Scientist: How does an antibody grip a surface that mixes acidic side chains, which are costly to strip of water, with nonpolar ones on helices and strands? The target is antibiotic biosynthesis monooxygenase from Labrenzia sp. OB1, and the binder is an Fv.

Target: MPSSLFIFAEIKPKPEHFKDAQKAIIGILDQTRAESGCRSFKLFEAPDQDTLYLFEEWQDQDALDQHHAQPYTSAVFKAYEGWLAQPPHILPLHGVK

Starting design: VH: QVQLVQSGAELKKPGSSVKVSCKASGYTFTLYYMNWVKQAPGQGLEWIGRISPSKGKTHYNQDFKDKATLTVDKSTNTAYMELSSLRSEDTAVYYCARSEYLKTPDWGQGTLVTVSS VL: DIQMTQSPSTLSASVGDRVTITCKASENIHFFLSWYQQKPGKAPKLLIYGASSLYTGVPSRFSGSGSGTDFTLTISSLQPDDFATYYCGQVKSKPATFGQGTKVEVK

Modelled complex:
Amino acid sequence: MPSSLFIFAEIKPKPEHFKDAQKAIIGILDQTRAESGCRSFKLFEAPDQDTLYLFEEWQDQDALDQHHAQPYTSAVFKAYEGWLAQPPHILPLHGVK
Amino acid sequence: QVQLVQSGAELKKPGSSVKVSCKASGYTFTLYYMNWVKQAPGQGLEWIGRISPSKGKTHYNQDFKDKATLTVDKSTNTAYMELSSLRSEDTAVYYCARSEYLKTPDWGQGTLVTVSS
Amino acid sequence: DIQMTQSPSTLSASVGDRVTITCKASENIHFFLSWYQQKPGKAPKLLIYGASSLYTGVPSRFSGSGSGTDFTLTISSLQPDDFATYYCGQVKSKPATFGQGTKVEVK
Repeated sequence: MPSSLFIFAEIKPKPEHFKDAQKAIIGILDQTRAESGCRSFKLFEAPDQDTLYLFEEWQDQDALDQHHAQPYTSAVFKAYEGWLAQPPHILPLHGVK
Repeated sequence: QVQLVQSGAELKKPGSSVKVSCKASGYTFTLYYMNWVKQAPGQGLEWIGRISPSKGKTHYNQDFKDKATLTVDKSTNTAYMELSSLRSEDTAVYYCARSEYLKTPDWGQGTLVTVSS
Repeated sequence: DIQMTQSPSTLSASVGDRVTITCKASENIHFFLSWYQQKPGKAPKLLIYGASSLYTGVPSRFSGSGSGTDFTLTISSLQPDDFATYYCGQVKSKPATFGQGTKVEVK
């Protein structure tokens, strides 16, 4: 398998905006997965519904940059400015084996 | 451990060119952008451009589009920046820097290019 | 291009002081802001990325906050090793751009 760029994102919305934040990501799942450089894009929620998690796999940094430049992604970032309790925690990861 | 090792200082005459190298180790060279940054004496940081080693795709700061040319050699994990038609205002320290996501954690040691008549 | 304006340009401080440096972007850059430390003759060193994420190995006295256009770097208790020039930088739009720098010097 070719090497991938992996991203783990932890998203903590304000309680009153958890469903708003979740819905915004759900609304871009199909478009994101259709991007030629997207190898995986998965959304999860914590059992207590206080945190959202993204696990992403991209062909390389250029593919991730193209995703961030999409109007639908930019709209999510803008909406999140009002909905998050704190900035997202983003952790780039390397595959092990 | 990521390392970016740049070629040594250059003393050049106006009108000539220079090619600065940046040899990368400790990571998968093709996954990440290599950036180049200018710092003129006593000045701040100015982004020149970046290159995707896997695709050879470049993006230049418009101010450097006719000045700098970025290339890579994937077989040696080395990035290059060529500066053409050197003038005195090109005197600066030039850094290569590796991007990973939205961070630029790894920088070369810098290469001083001095242009004097 | 997105202009990044730092304040102040120079700051005199003593060991133990709380130091605050601000960075303002000319347009919304969301969370795509980093802070760097640079000492004379050396390459910049990443401190914070994504506005508030502390880079590996950076002491916890450094913190970042803000989003959108207004960002802050705080050093909670200045140490001798912290006298340096600090830069903010954005990667939201090309070209990437940096603030003009803030020199933190001995009072």

Colleague: Everything said here about structures and binding comes from computation, not measurement. Numbering runs sequentially along each chain. Binder residues are labelled heavy or light, and the rest are the target's. Each mutant is compared with the parent, the best design so far.

Scientist: What does K to R at heavy position 103, in CDR-H3, do?

Colleague: The mutant is more likely to bind, by the model, and becomes the parent. Both side chains lie against P92. Arginine's flat guanidinium may cover the proline ring better, though the contacts show no difference.

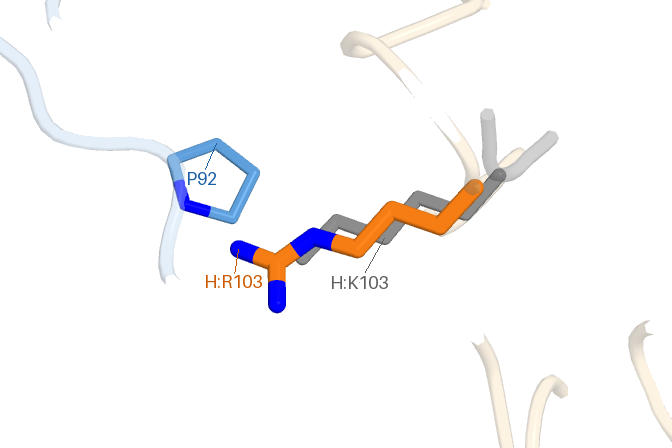
Heavy K103R beside P92, with the old side chain gray, the new one orange and target residues blue. Only one of the repeated predictions is pictured each time, with dashes for its possible hydrogen bonds; only those that persist from model to model count as bonds in the text.

Scientist: And E to L at heavy 100, in the same loop?

Colleague: Predicted binding becomes less likely. Leucine meets P92 as glutamate does. Heavy Y32 gains contact with H94, but light Y49 loses its hydrogen bond to the I90 backbone and light F31 leaves F77, so the interface may shift unfavorably.

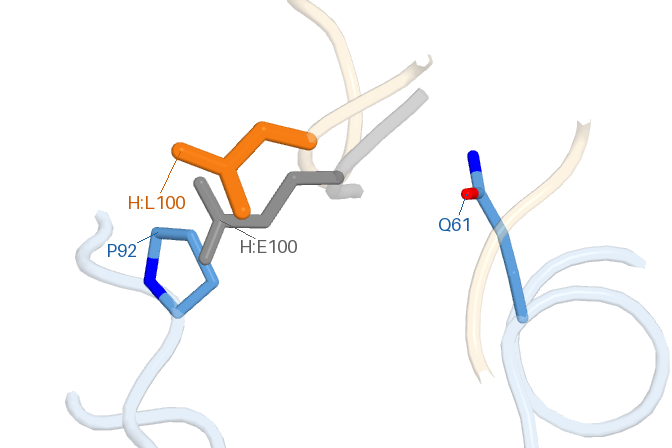
Heavy E100L with target Q61 and P92.

Scientist: What about S to Y at heavy 52, in CDR-H2?

Colleague: The model finds this one more likely to bind, so it is carried forward. Serine has no steady partner, whereas tyrosine reaches D60 and D62 and hydrogen-bonds to D60. That reach plausibly outweighs heavy Y33 losing its bond to D65. Light F31 also picks up Y80 and E81.

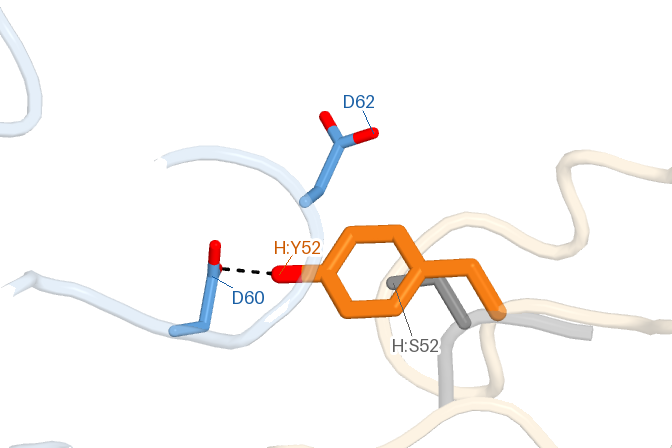
Heavy S52Y with target D60 and D62.

Scientist: Suppose we put W for S at light 52, in CDR-L2.

Colleague: That is less likely to bind, by the model. Serine rests on P87, and tryptophan extends to Q86 and P88 as well. However, light A51 loses P87 and light F31 loses Y80, suggesting that the bulky ring displaces its neighbors.

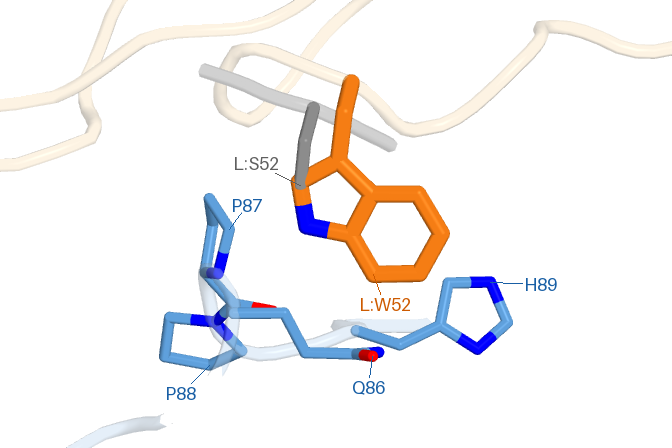
Light S52W with target Q86, P87, P88 and H89.

Scientist: How does G to E at light 50, also in CDR-L2, fare?

Colleague: Binding is far less likely in the prediction. Glycine just grazes P87 and P88, and with glutamate the model cannot place the binder reliably. A long, charged side chain may not fit beside these prolines.

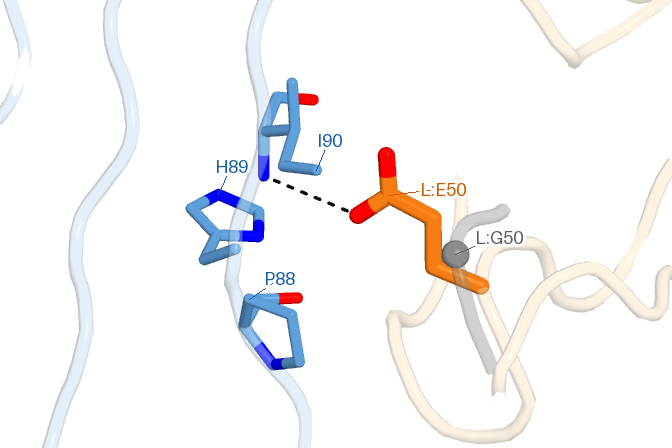
Light G50E with target P88, H89 and I90.

Scientist: What happens with E to Y at heavy 100?

Colleague: By the model, it is far less likely to bind. Tyrosine keeps the P92 contact but lacks the hydrogen bond that glutamate makes to H94 in this parent. Heavy L31 also loses S3 and D60, and heavy Y32 loses L5. The ring may disturb CDR-H1, despite new contacts elsewhere.

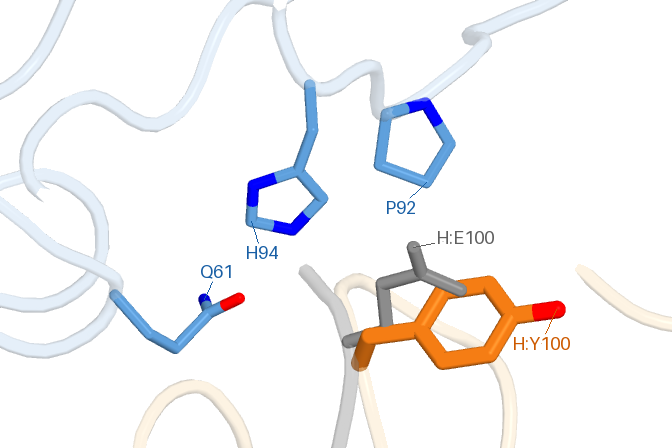
Heavy E100Y with target Q61, P92 and H94.

Scientist: And its neighbor, Y to V at heavy 101?

Colleague: The computed likelihood of binding falls sharply. Tyrosine nestles among I7, L64, H68, I90 and P92, hydrogen-bonding to H68 and, through the backbone, to Q61. Valine yields no dependable placement, probably because it is too short to fill that mostly nonpolar space.

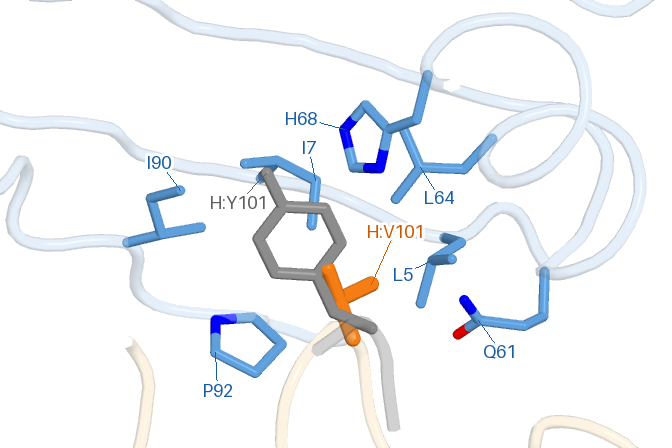
Heavy Y101V with target L5, I7, Q61, L64, H68, I90 and P92.

Scientist: What about Y to R there?

Colleague: This mutant is also far less likely to bind, the model says. Arginine bonds to H68 and touches D65, but gives up I7, L64, I90, P92 and the Q61 bond. Length and hydrogen bonding apparently cannot replace an aromatic ring here.

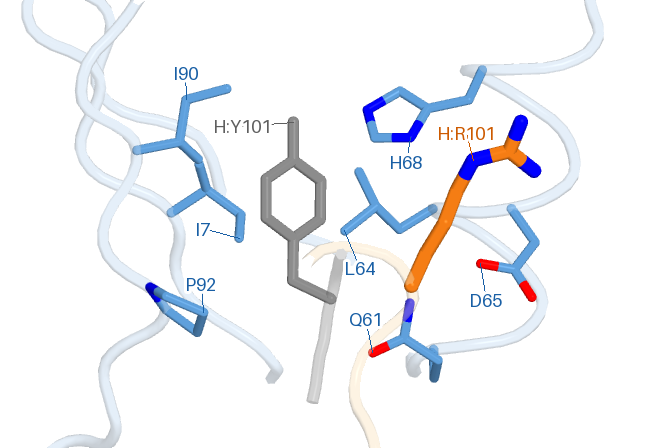
Heavy Y101R with target I7, Q61, L64, D65, H68, I90 and P92.

Scientist: Take R to N at heavy 103.

Colleague: The model rates it less likely to bind. Asparagine only brushes P92, which both arginine and lysine lie against, so reach seems to matter.

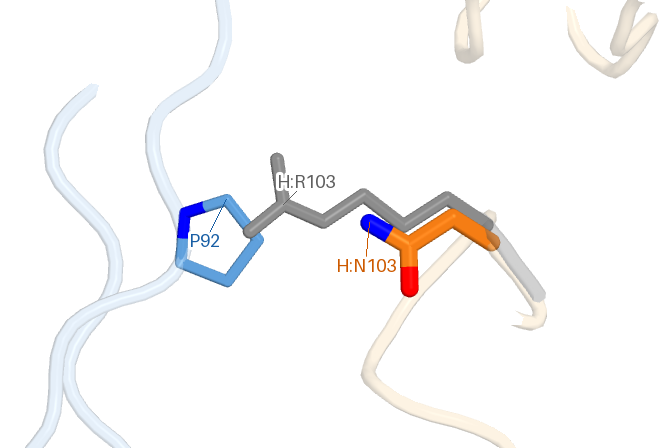
Heavy R103N with target P92.

Scientist: And G to S at light 50?

Colleague: It is about as likely to bind as the parent, by the model, and is not kept. Serine skims P87 and P88 as glycine does, and I90 too. There appears to be room for a small neutral residue, but little to gain.

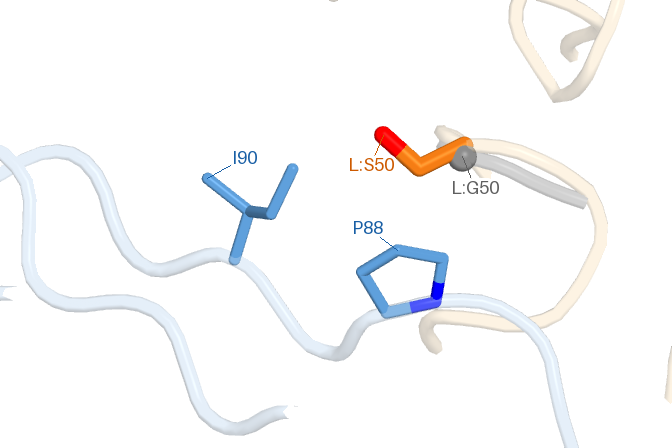
Light G50S with target P88 and I90.

Scientist: What does K to Y at heavy 57, in CDR-H2, do?

Colleague: It makes binding less likely in the model. Lysine forms a salt bridge with D62, which tyrosine hardly reaches. Losing that charge pair is the probable cost.

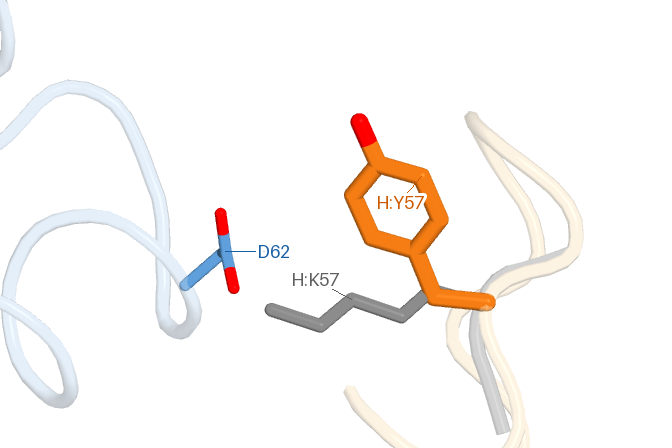
Heavy K57Y with target D62.

Scientist: How about Y to A at heavy 33, in CDR-H1?

Colleague: This mutant is far more likely to bind, by the model, and becomes the parent. Tyrosine contacts Q61 and bonds to D62, while alanine scarcely meets Q61. Meanwhile heavy Y52 leaves D60, settles against Q61 and bonds to D65. The two tyrosines may compete for space, so that removing one lets the other sit better.

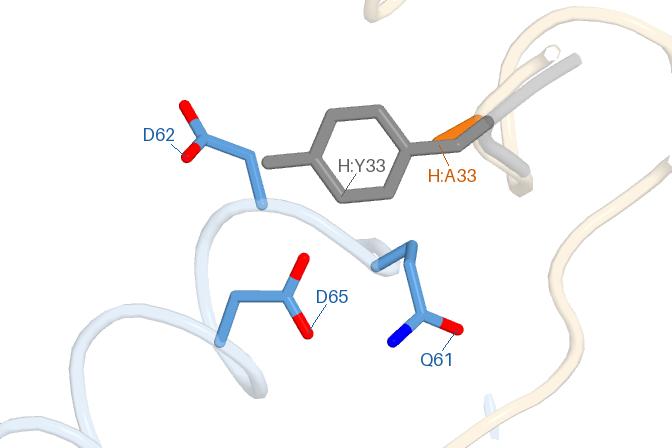
Heavy Y33A with target Q61, D62 and D65.

Scientist: What if heavy 52 now goes from Y back to S?

Colleague: The prediction is that it is less likely to bind. Serine bonds to D62 but loses tyrosine's spread over Q61, D62 and D65. Light K94 gains a salt bridge to D65, while heavy K57 loses its own to D62. The ring evidently helps with either residue at heavy 33.

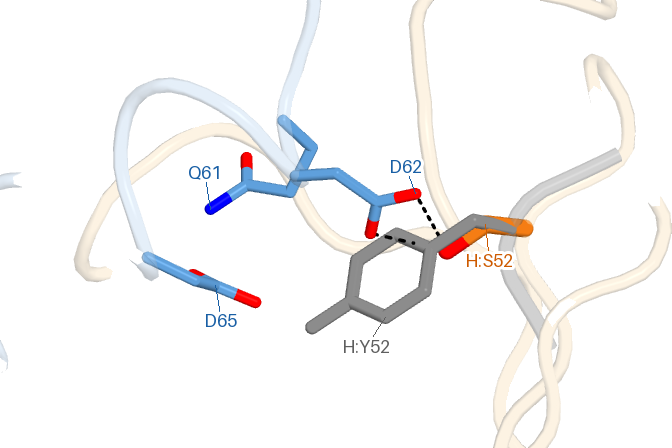
Heavy Y52S with target Q61, D62 and D65.

Scientist: And K to R at light 92, in CDR-L3?

Colleague: The modelled chance of binding is essentially unchanged, so the parent stays. Lysine has no lasting contact, and arginine adds a hydrogen bond to S74. Such a bond may merely replace one with water.

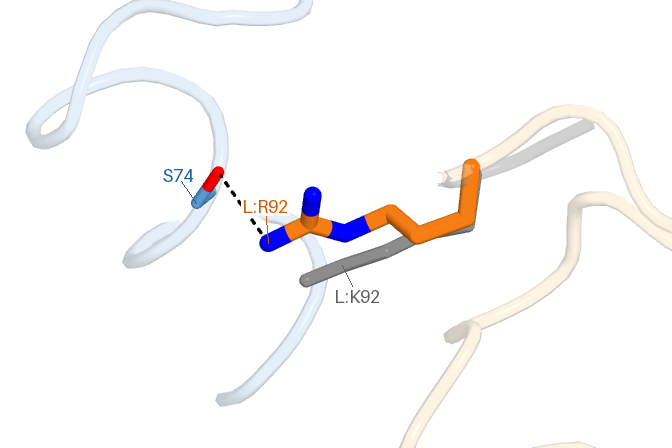
Light K92R with target S74.

Scientist: What comes of E to H at heavy 100?

Colleague: A mutant less likely to bind, by the model. Histidine retains P92, and light A51 loses P87. Glutamate outdoes leucine, tyrosine and histidine, yet all meet P92 and its H94 bond is absent in this parent, so the contacts leave the preference unexplained.

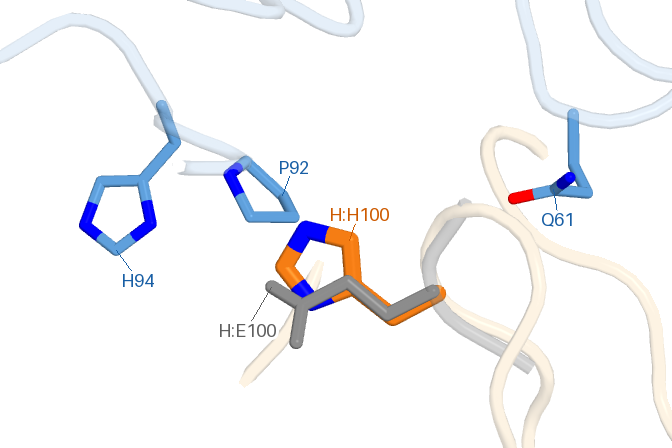
Heavy E100H with target Q61, P92 and H94.

Scientist: How does H to N at light 30, in CDR-L1, compare?

Colleague: The model finds it neither more nor less likely to bind, and histidine stays. Asparagine preserves the F77 contact and the hydrogen bond to E81 but drops K78, which therefore seems dispensable.

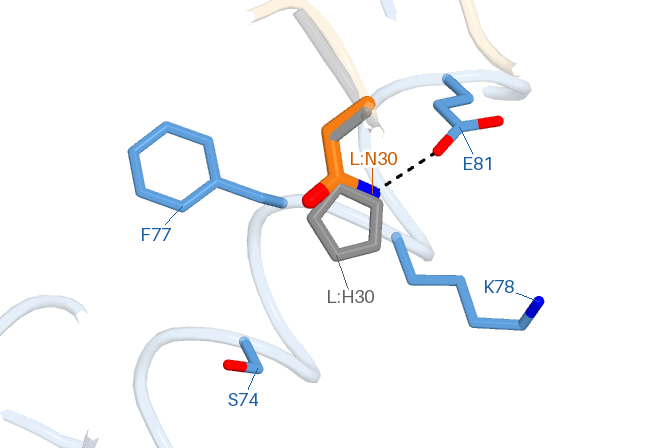
Light H30N with target S74, F77, K78 and E81.

Scientist: And Y to F at heavy 101?

Colleague: Binding is less likely, as computed. Phenylalanine keeps I7, L64, H68, I90 and the backbone bond to Q61, but loses P92 and the hydrogen bond to H68. The penalty is milder than for valine or arginine, suggesting that the ring does much of the work and the hydroxyl adds to it.

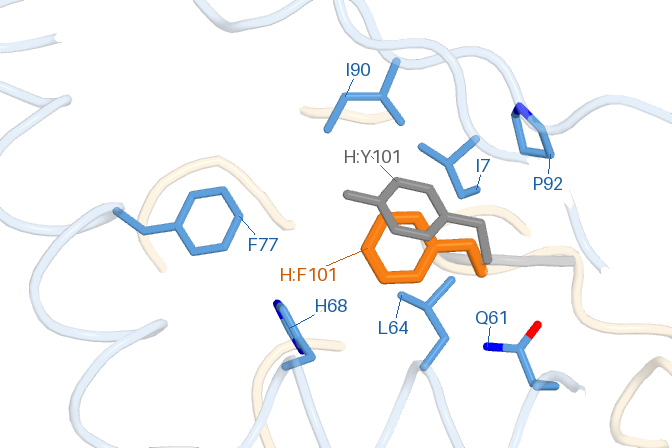
Heavy Y101F with target I7, Q61, L64, H68, F77, I90 and P92.

Scientist: Which design comes out best overall?

Colleague: The one with three heavy-chain substitutions: K to R at 103, S to Y at 52 and Y to A at 33. By the model, it is far more likely to bind than the starting design, and its interface is confidently predicted.

Final design: VH: QVQLVQSGAELKKPGSSVKVSCKASGYTFTLYAMNWVKQAPGQGLEWIGRIYPSKGKTHYNQDFKDKATLTVDKSTNTAYMELSSLRSEDTAVYYCARSEYLRTPDWGQGTLVTVSS VL: DIQMTQSPSTLSASVGDRVTITCKASENIHFFLSWYQQKPGKAPKLLIYGASSLYTGVPSRFSGSGSGTDFTLTISSLQPDDFATYYCGQVKSKPATFGQGTKVEVK

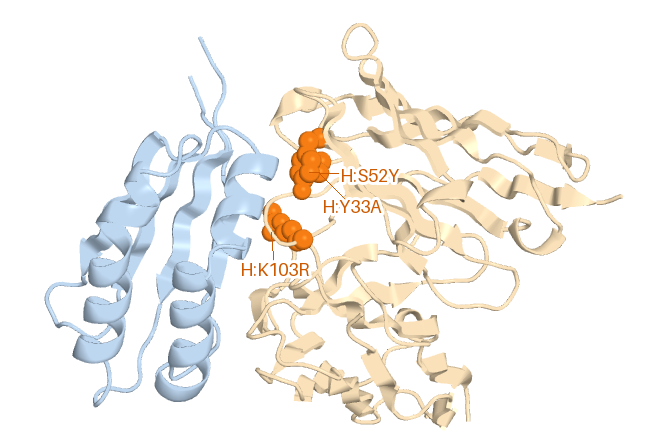
The final complex, with the target pale blue, the binder pale orange and side chains that differ from the start as orange spheres.

Scientist: So what does this target want from a binder?

Colleague: The predictions favor tyrosine at heavy 101, with its ring among I7, L64 and I90 and its hydroxyl available to H68. Near P92, they favor arginine at heavy 103 and glutamate at heavy 100. The acidic stretch around D62 and D65 suits tyrosine at heavy 52, a small residue at heavy 33 and a positive charge at heavy 57. Heavy R50 also pairs with D65, and light F31 and F32 cover F77, though these positions are untested. Light 30 accepts histidine or asparagine as a partner for E81.

The predictions argue against removing the ring at heavy 101, shortening heavy 103 or replacing the glutamate at heavy 100. They also disfavor bulk or negative charge where CDR-L2 faces P87 and P88, so light 50 and 52 are best kept small.